The target is an antitoxin Xre/MbcA/ParS toxin-binding domain-containing protein from Hyphomicrobiales.

Target sequence, possibly a single domain: MTYSGRPAPDTDAAQLLLDNNAKARALFFAEWPCLTSMQISEAAVHGSKNPSMATSRWKSGGKIFSVEHKGMEFFPAFQFQDGQPHETIGRVLSVLGKRKTGWQMAFWLTSPNGWLDGKRPAECLNDVDAVVGAAAEEAQTIVG

Starting antibody Fv, numbered sequentially along each chain: VH: QVQLQESGAELVRPGASVKLSCKASGYTGTWGANNWVKQRPGQGLEWIGNIFINIGYTNYNQKFKDKATLTVDKSSNTAYIQLSSPTSEDSAVYYCTRQERLEFYWGQGTTLTVSA VL: DIQLTQSPALMSASPGEKVTMTCSASSSVELFYWYQQKPRSSPKPWIYLASNLNSGVPARFSGSGSGTSYSLTISSMEAEDAATYYCQQKNQLPQTFGGGTKLELK

Co-folded model of the target and the binder:
Amino acid sequence: MTYSGRPAPDTDAAQLLLDNNAKARALFFAEWPCLTSMQISEAAVHGSKNPSMATSRWKSGGKIFSVEHKGMEFFPAFQFQDGQPHETIGRVLSVLGKRKTGWQMAFWLTSPNGWLDGKRPAECLNDVDAVVGAAAEEAQTIVG
Amino acid sequence: QVQLQESGAELVRPGASVKLSCKASGYTGTWGANNWVKQRPGQGLEWIGNIFINIGYTNYNQKFKDKATLTVDKSSNTAYIQLSSPTSEDSAVYYCTRQERLEFYWGQGTTLTVSA
Amino acid sequence: DIQLTQSPALMSASPGEKVTMTCSASSSVELFYWYQQKPRSSPKPWIYLASNLNSGVPARFSGSGSGTSYSLTISSMEAEDAATYYCQQKNQLPQTFGGGTKLELK
Repeated sequence: MTYSGRPAPDTDAAQLLLDNNAKARALFFAEWPCLTSMQISEAAVHGSKNPSMATSRWKSGGKIFSVEHKGMEFFPAFQFQDGQPHETIGRVLSVLGKRKTGWQMAFWLTSPNGWLDGKRPAECLNDVDAVVGAAAEEAQTIVG
Repeated sequence: QVQLQESGAELVRPGASVKLSCKASGYTGTWGANNWVKQRPGQGLEWIGNIFINIGYTNYNQKFKDKATLTVDKSSNTAYIQLSSPTSEDSAVYYCTRQERLEFYWGQGTTLTVSA
Repeated sequence: DIQLTQSPALMSASPGEKVTMTCSASSSVELFYWYQQKPRSSPKPWIYLASNLNSGVPARFSGSGSGTSYSLTISSMEAEDAATYYCQQKNQLPQTFGGGTKLELK
């Protein structure tokens, strides 16, 4: 979100917030491989004529998500299997996609999850029902 | 728990293509990449390139793009590096490496000797 | 390509001495790592993300730095620390290593 027409935030507080976000994103990239749309398209379909078209189509169809870093779009590699979107990702996005930004989705998928006995959703995507169940619980957070 | 087992030492003649292997056991991070690193005797480390295991996409250091071909056999969890037209400059130890989250794994290295 | 320059190329330290070696990058990096390598062995992951010790690394080791300037410090040299240390960046392809600092026991 960009602040347009708003007073500048406190310089020290704004810098601390930016530093924390930058550290979390750097750690994410260090821990979880990410690819560009070109890299994914080259791998997903041998001989693809329009390398970026596959990721655009999958993203608009709710099958994958991306994160933005320094003006570039990246796709966490865990969401693909055999060059295609993993089914579980699309199902998680159908439940949580409107509730989370790309980065929030990335961090949710890679954080220990109490509904998964402390496992990270990204590391157990083949347990489709468990991960989708955890997404459903996340979507229906209950105060109390 | 994760082990990267590289193929044994190779002695080849100049020009005879050679293929080195790296079999992973206990590795579950198939969304990641297998990297290859070269070390000549008494020299430092050079990154050759990597291959993403599930996707098959490769990145090459430009220095090695006409020398090395990286492939992977997902069913055997084995990564390969093929070296074309070897010369004495290619005599080195070749390491495979992988990462799973913040765990970093290195194979024992394969010594390649290119004889005249 | 991001060039990593390690300094010094060779150094000696007596048991108990504090050791500091440096690695400078030709442009700013963030994904920055250190490796220890002994003769006839593969490199061992030593420090990840500039300052985090890998499992099994003695607490006398520390890493610091950001941007283009990084260092590895041993608070008190021990005989087993004699090795060659390499820095690495993964911010930009090709990934690159420094030329190494060989640390010898005096």

All structures and binding effects here are computed rather than measured, and may be mistaken.

## Step 1

Heavy I55V with heavy L102M is predicted to be neutral, so the starting design remains the parent sequence. The shorter valine in CDR-H2 keeps contact with target Leu35 and Phe80 but no longer reaches Ala43. In CDR-H3, methionine retains target Ala30 and Glu31 and gives up Leu27. Heavy Asn54 gains a backbone hydrogen bond with target Gly83, while heavy Asn59 loses its bond to target Gln39, so gains and losses may cancel.

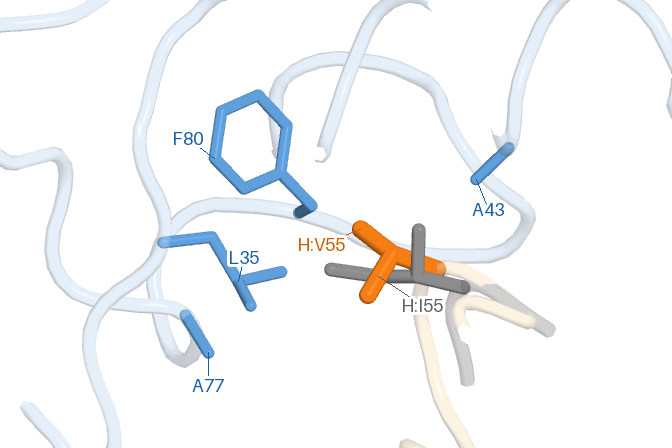
Heavy I55V with target Leu35, Ala43, Ala77 and Phe80, showing the old side chain in gray, the new in orange and the target in blue. Each close-up shows one of several predicted models, with close polar atoms joined by dashes; a bond that most other predictions lack is treated as absent in the text.

## Step 2

Heavy T30E and light N91D are together predicted to be beneficial, and both enter the parent sequence. Neither old residue holds a steady target contact. Glu30 in CDR-H1 now brushes target Gln81 and Asn126, and Asp91 in CDR-L3 grazes target Lys70. Attraction between aspartate and lysine could help, but such faint contacts do not explain the gain well.

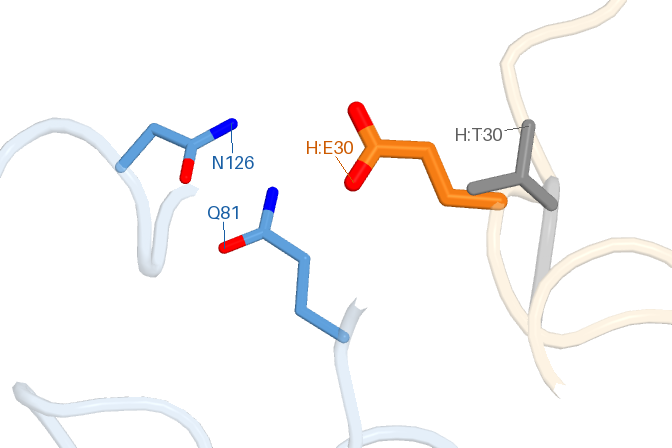
Heavy T30E beside target Gln81 and Asn126.

## Step 3

Combining heavy I55P with light L49H is predicted to be severely damaging, and the pair is dropped. In the parent, heavy Ile55 rests against target Leu35 and Phe80, and light Leu49 in CDR-L2 against target Leu27 and Ala30. The variant cannot be placed reliably on the target. Proline constrains the backbone and histidine adds polarity, so either could upset these nonpolar contacts.

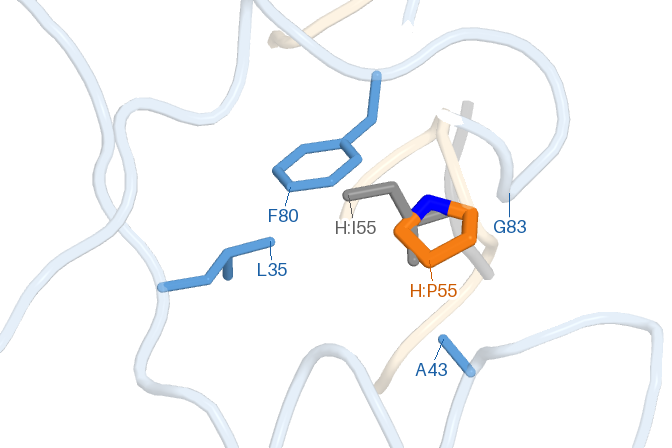
Heavy I55P overlaid on the parent's pose, with target Leu35, Ala43, Phe80 and Gly83.

## Step 4

The swaps heavy R101V and light L31Y are predicted to be strongly deleterious and are not kept. Heavy Arg101 in CDR-H3 forms salt bridges with target Glu31 and Glu123 and lies against Trp32, despite the like charge of nearby target Arg120. Light Leu31 in CDR-L1 touches target Ala30. Valine can make no salt bridge and tyrosine needs more room than leucine, but with no dependable model of the complex the cause stays uncertain.

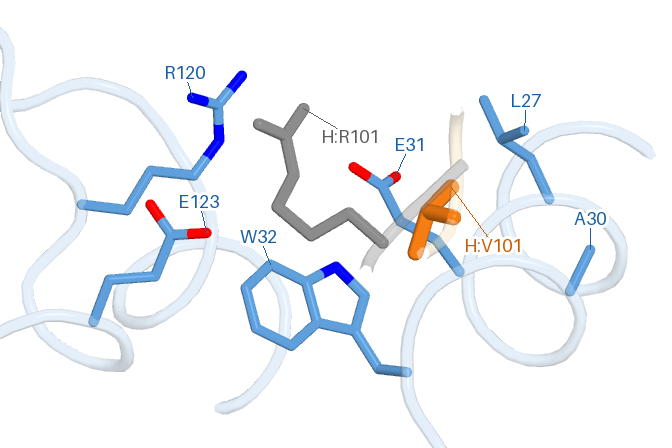
Heavy R101V overlaid on the parent's pose, with target Leu27, Ala30, Glu31, Trp32, Arg120 and Glu123.

## Step 5

Heavy R101E with light L31I is also predicted to be highly damaging, leaving the parent sequence unchanged. Again the binding position is unresolved. Isoleucine is a mild change at the contact with target Ala30, whereas glutamate would put a negative charge where arginine pairs with target Glu31 and Glu123. That reversal is the likelier cause.

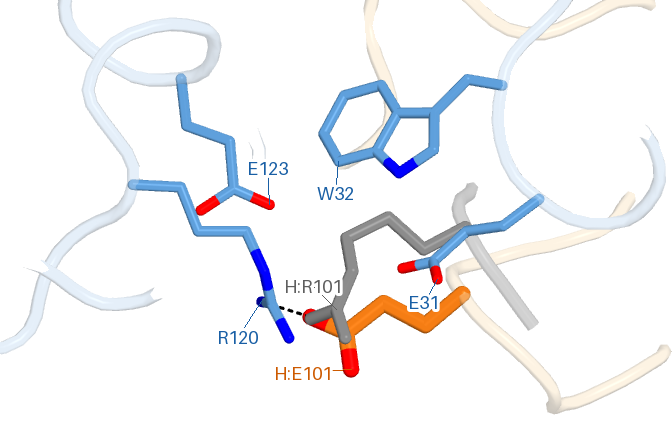
Heavy R101E with target Glu31, Trp32, Arg120 and Glu123.

## Step 6

Two heavy-chain swaps, G32Y and G56V, are predicted to be advantageous and are carried forward. Gly32 in CDR-H1 only grazes target Pro33, and its replacement lightly touches target Glu31 and Glu123. Val56 in CDR-H2 just reaches target Ala43, where glycine has no steady contact. Heavy Asn54 gains a hydrogen bond to the backbone of target Ala77, although heavy Trp31 loses target Pro33. Replacing flexible glycines may steady both loops.

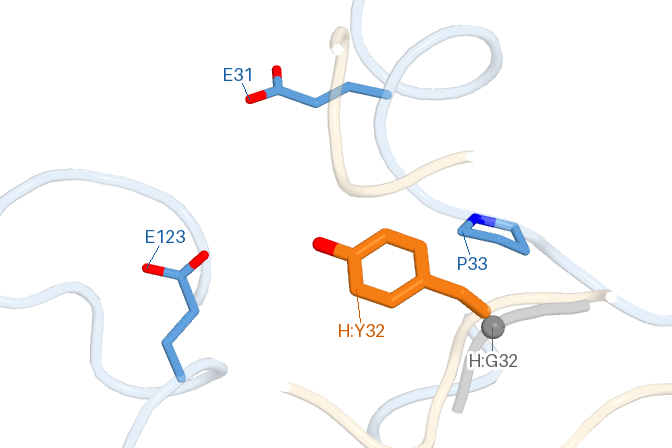
Heavy G32Y with target Glu31, Pro33 and Glu123.

## Step 7

Heavy N54D plus heavy L102V is predicted to be markedly deleterious, and neither swap is retained. Asn54 in CDR-H2 hydrogen-bonds to the backbone of target Ala77, Phe80 and Asp82. Aspartate bonds to the backbone of Asp82 and Gly83 but loses the links to Ala77 and Phe80, plausibly because its side chain cannot donate hydrogen bonds. It also sits near the like charge of Asp82. Val102 keeps only target Glu31, giving up Leu27 and Ala30.

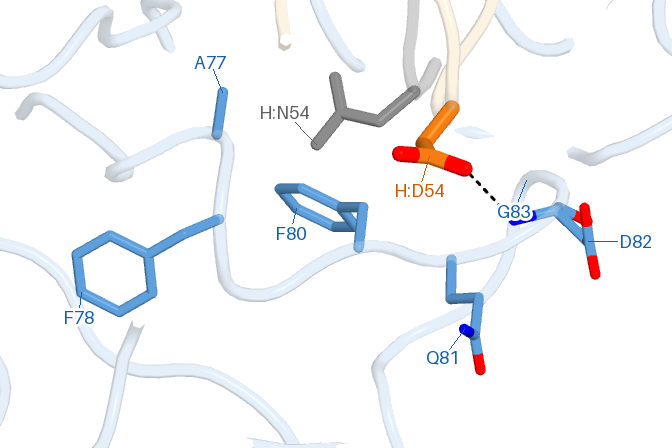
Heavy N54D with target Ala77, Phe78, Phe80, Gln81, Asp82 and Gly83.

## Step 8

For heavy R101H with light L31R, the predicted effect is severely damaging, so the parent sequence stands. His101 still touches target Trp32, but offers target Glu31 and Glu123 hydrogen bonds in place of salt bridges. Light Arg31 meets target Phe29 and Ala30, just as leucine does. A mostly uncharged histidine may serve the acidic site poorly, though a new charge beside nonpolar residues could also contribute.

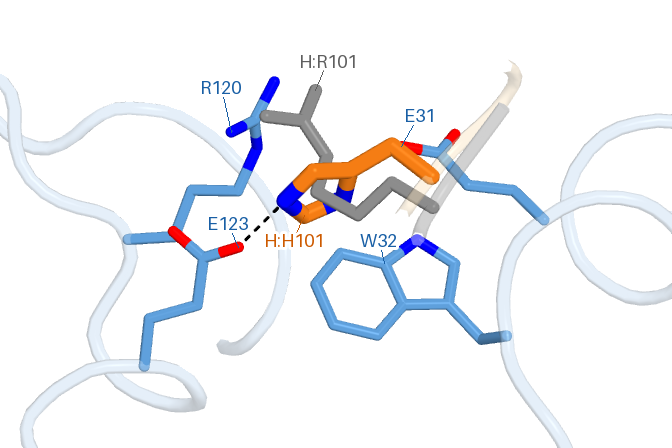
Heavy R101H with target Glu31, Trp32, Arg120 and Glu123.

## Step 9

Light L49F and light L93I are predicted to be strongly deleterious as a pair and are discarded. The antibody adopts a different pose, in which Phe49 lies against target Lys23 instead of leucine's partners, Leu27 and Ala30. Ile93 in CDR-L3 loses a faint contact with target Gln39. Together with step 3, this suggests that a ring fits poorly at light 49, although neither step isolates that change.

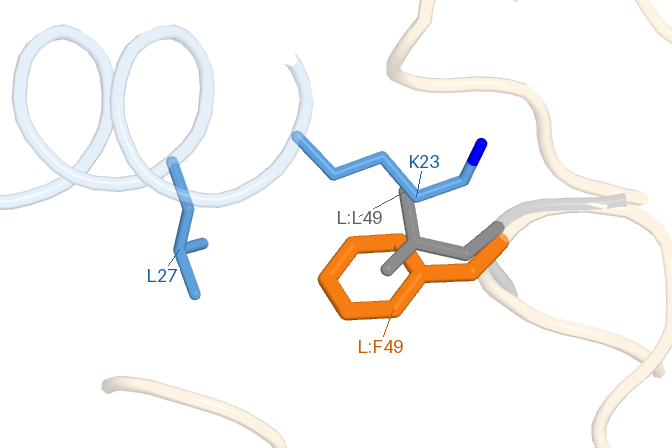
Light L49F with target Lys23 and Leu27, the parent overlaid on the variant's pose.

## Step 10

Heavy V56F with light L31D is predicted to be tolerated, without displacing the parent sequence. Phe56 trades a slight touch on target Ala43 for contact with His46 and Asp82. Light Asp31 keeps target Ala30 but loses Phe29, and heavy Leu102 loses target Ala30. Unless the swaps offset each other, light 31 looks fairly permissive, which points toward heavy Arg101 as the main loss in steps 4, 5 and 8.

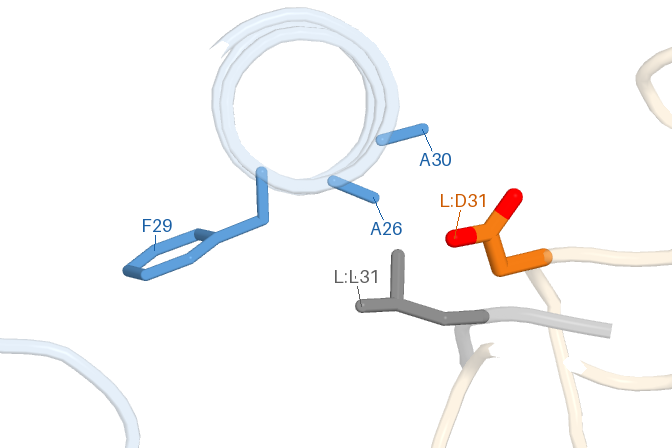
Light L31D with target Ala26, Phe29 and Ala30.

## Step 11

Swapping in heavy Y32R and heavy L102D is predicted to be deleterious, and the variant is set aside. Arg32 turns tyrosine's faint contacts with target Glu31 and Glu123 into salt bridges, though close to target Arg120. Asp102 loses all steady contact, as might be expected of an acid facing target Leu27, Ala30 and Glu31. The pose shifts, and heavy Asn54 releases the backbone of target Ala77 and Phe80. The new salt bridges apparently do not compensate.

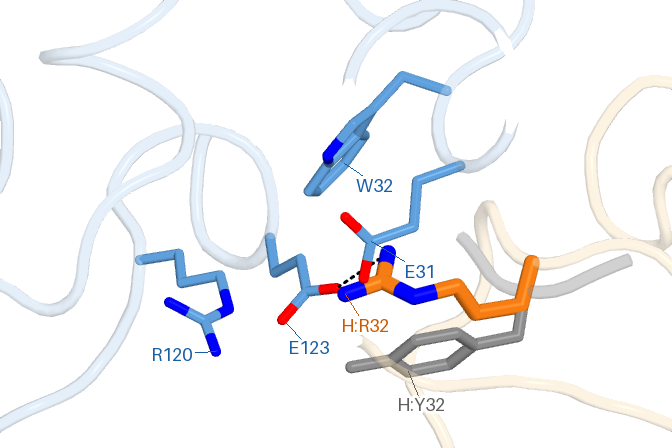
Heavy Y32R with target Glu31, Trp32, Arg120 and Glu123, the parent overlaid on the variant's pose.

## Step 12

Heavy N54P together with light Y33V is predicted to be highly damaging and is not adopted. Proline has no hydrogen-bond donor, and all of Asn54's links to the target backbone disappear. Light Val33 in CDR-L1 loses tyrosine's slight contact with target Ala30. In the shifted pose, light Asp91 gains a salt bridge with target Lys70, but heavy Tyr57 leaves target Glu42 and Ala43. As in step 7, Asn54's bonds appear hard to replace.

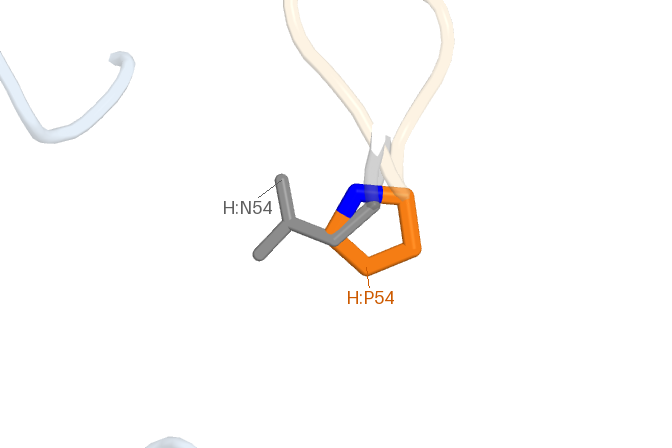
Heavy N54P, the parent overlaid on the variant's pose, with no target residue near enough to draw.

## Step 13

A strongly deleterious effect is predicted for heavy I55L with heavy R101M, and the parent sequence is retained. No trustworthy pose emerges. Leucine's different branching might alter the fit that Ile55 makes with target Leu35, Ala43, Phe80 and Gly83. Methionine has much of arginine's length but no charge for target Glu31 and Glu123, an absence of steady positive charge shared by every replacement tried at heavy 101.

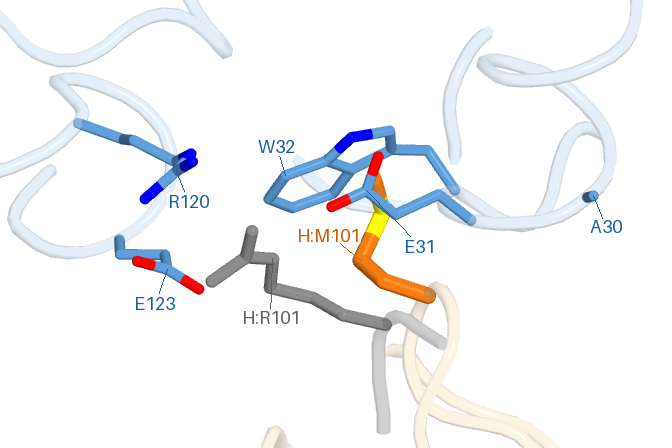
Heavy R101M overlaid on the parent's pose, with target Ala30, Glu31, Trp32, Arg120 and Glu123.

## Step 14

Heavy A33P and light Y33H are predicted to be beneficial, and both join the parent sequence. Heavy Ala33 in CDR-H1 has no steady contact, whereas the new proline sits against the target's own Pro33. Heavy Ile55 also picks up target Ile40, while light His33 gives up the faint touch on target Ala30. Added nonpolar contact and a stiffer loop could explain the gain, though the swaps are not tested separately.

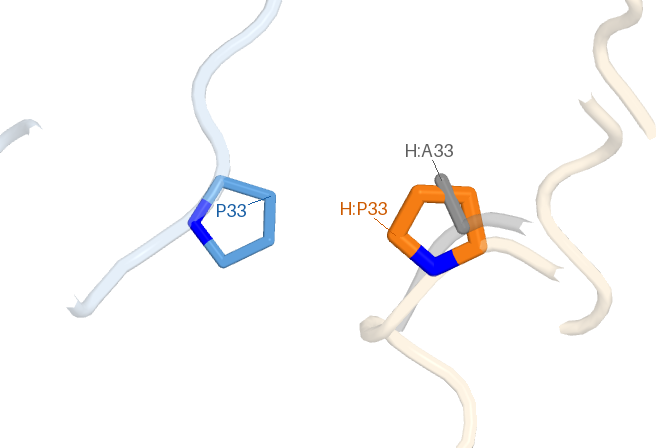
Heavy A33P beside target Pro33.

## Step 15

Heavy W31F with heavy E103D is predicted to be neutral and is not carried forward. Phenylalanine in CDR-H1 preserves tryptophan's contacts with target Trp32, Ala77 and Phe78. It loses target Glu123, which gains a hydrogen bond from heavy Tyr32. Neither acid at heavy 103 in CDR-H3 makes steady contact. A smaller aromatic ring thus seems sufficient for this hydrophobic patch.

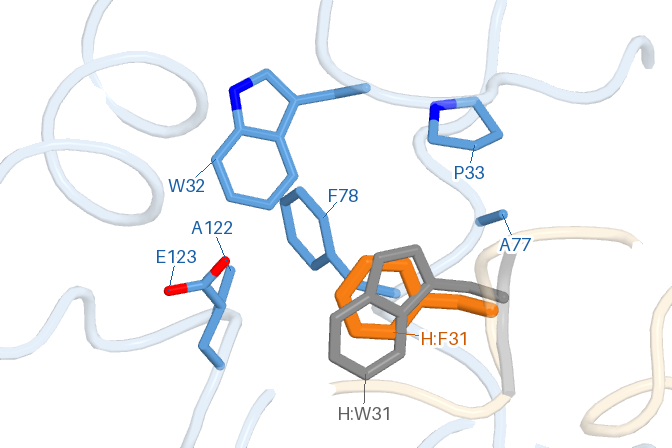
Heavy W31F with target Trp32, Pro33, Ala77, Phe78, Ala122 and Glu123.

## Step 16

The pair heavy Y32I and heavy Y57R is predicted to be severely damaging and is dropped. The pose changes, with Ile32 meeting target Glu31 rather than tyrosine's current partner, Pro33. Tyr57 in CDR-H2 lies along target Gln39, Glu42 and Ala43 and hydrogen-bonds to Glu42. Arginine only skims target Leu35 and Gln39, forming no salt bridge with Glu42. The flat ring probably suits this helix better than a flexible, charged chain.

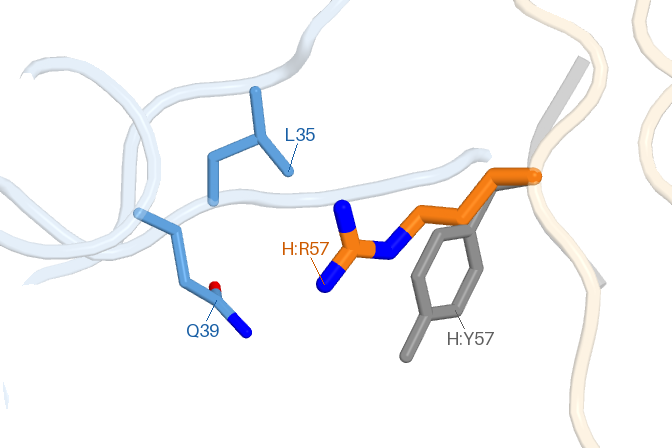
Heavy Y57R with target Leu35 and Gln39, the parent overlaid on the variant's pose.

## Final design and target preferences

The best design comes from step 14 and carries heavy T30E, G32Y, A33P and G56V with light N91D and Y33H. It is predicted to bind far better than the starting design, with a confidently modelled interface.

Final sequence: VH: QVQLQESGAELVRPGASVKLSCKASGYTGEWYPNNWVKQRPGQGLEWIGNIFINIVYTNYNQKFKDKATLTVDKSSNTAYIQLSSPTSEDSAVYYCTRQERLEFYWGQGTTLTVSA VL: DIQLTQSPALMSASPGEKVTMTCSASSSVELFHWYQQKPRSSPKPWIYLASNLNSGVPARFSGSGSGTSYSLTISSMEAEDAATYYCQQKDQLPQTFGGGTKLELK

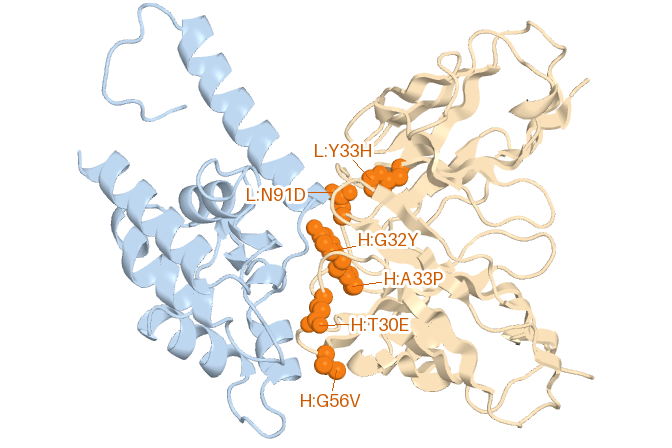
The final complex, with the target in pale blue, the binder in pale orange and side chains that differ from the start as orange spheres.

Because every step pairs two swaps, preferences at single positions are inferences. The predictions favor a mainly hydrophobic heavy-chain surface. An aromatic residue at heavy 31 covers target Trp32, Ala77 and Phe78, while heavy Tyr32, Pro33 and Phe52 gather around target Pro33. Isoleucine or valine at heavy 55 meets target Leu35 and Phe80, and heavy Tyr57 lines the helix bearing target Gln39 and Glu42. Near target Ala30, the favored residues are leucine or methionine at heavy 102 and leucine at light 49.

Among polar contacts, the predictions favor arginine at heavy 101 for target Glu31, and asparagine at heavy 54 for the target backbone from Ala77 to Gly83. The final model also keeps hydrogen bonds from heavy Asn59 to target Gln39 and from heavy Gln99 to the backbone of target Ala30, plus a salt bridge between heavy framework Lys74 and target Asp82, though none of these positions is varied.

Heavy 56 and light 31 appear to allow more variety. The predictions argue against removing the positive charge at heavy 101, replacing heavy Asn54 or either tyrosine at heavy 32 and 57, putting a short or acidic residue at heavy 102, or placing a ring at light 49.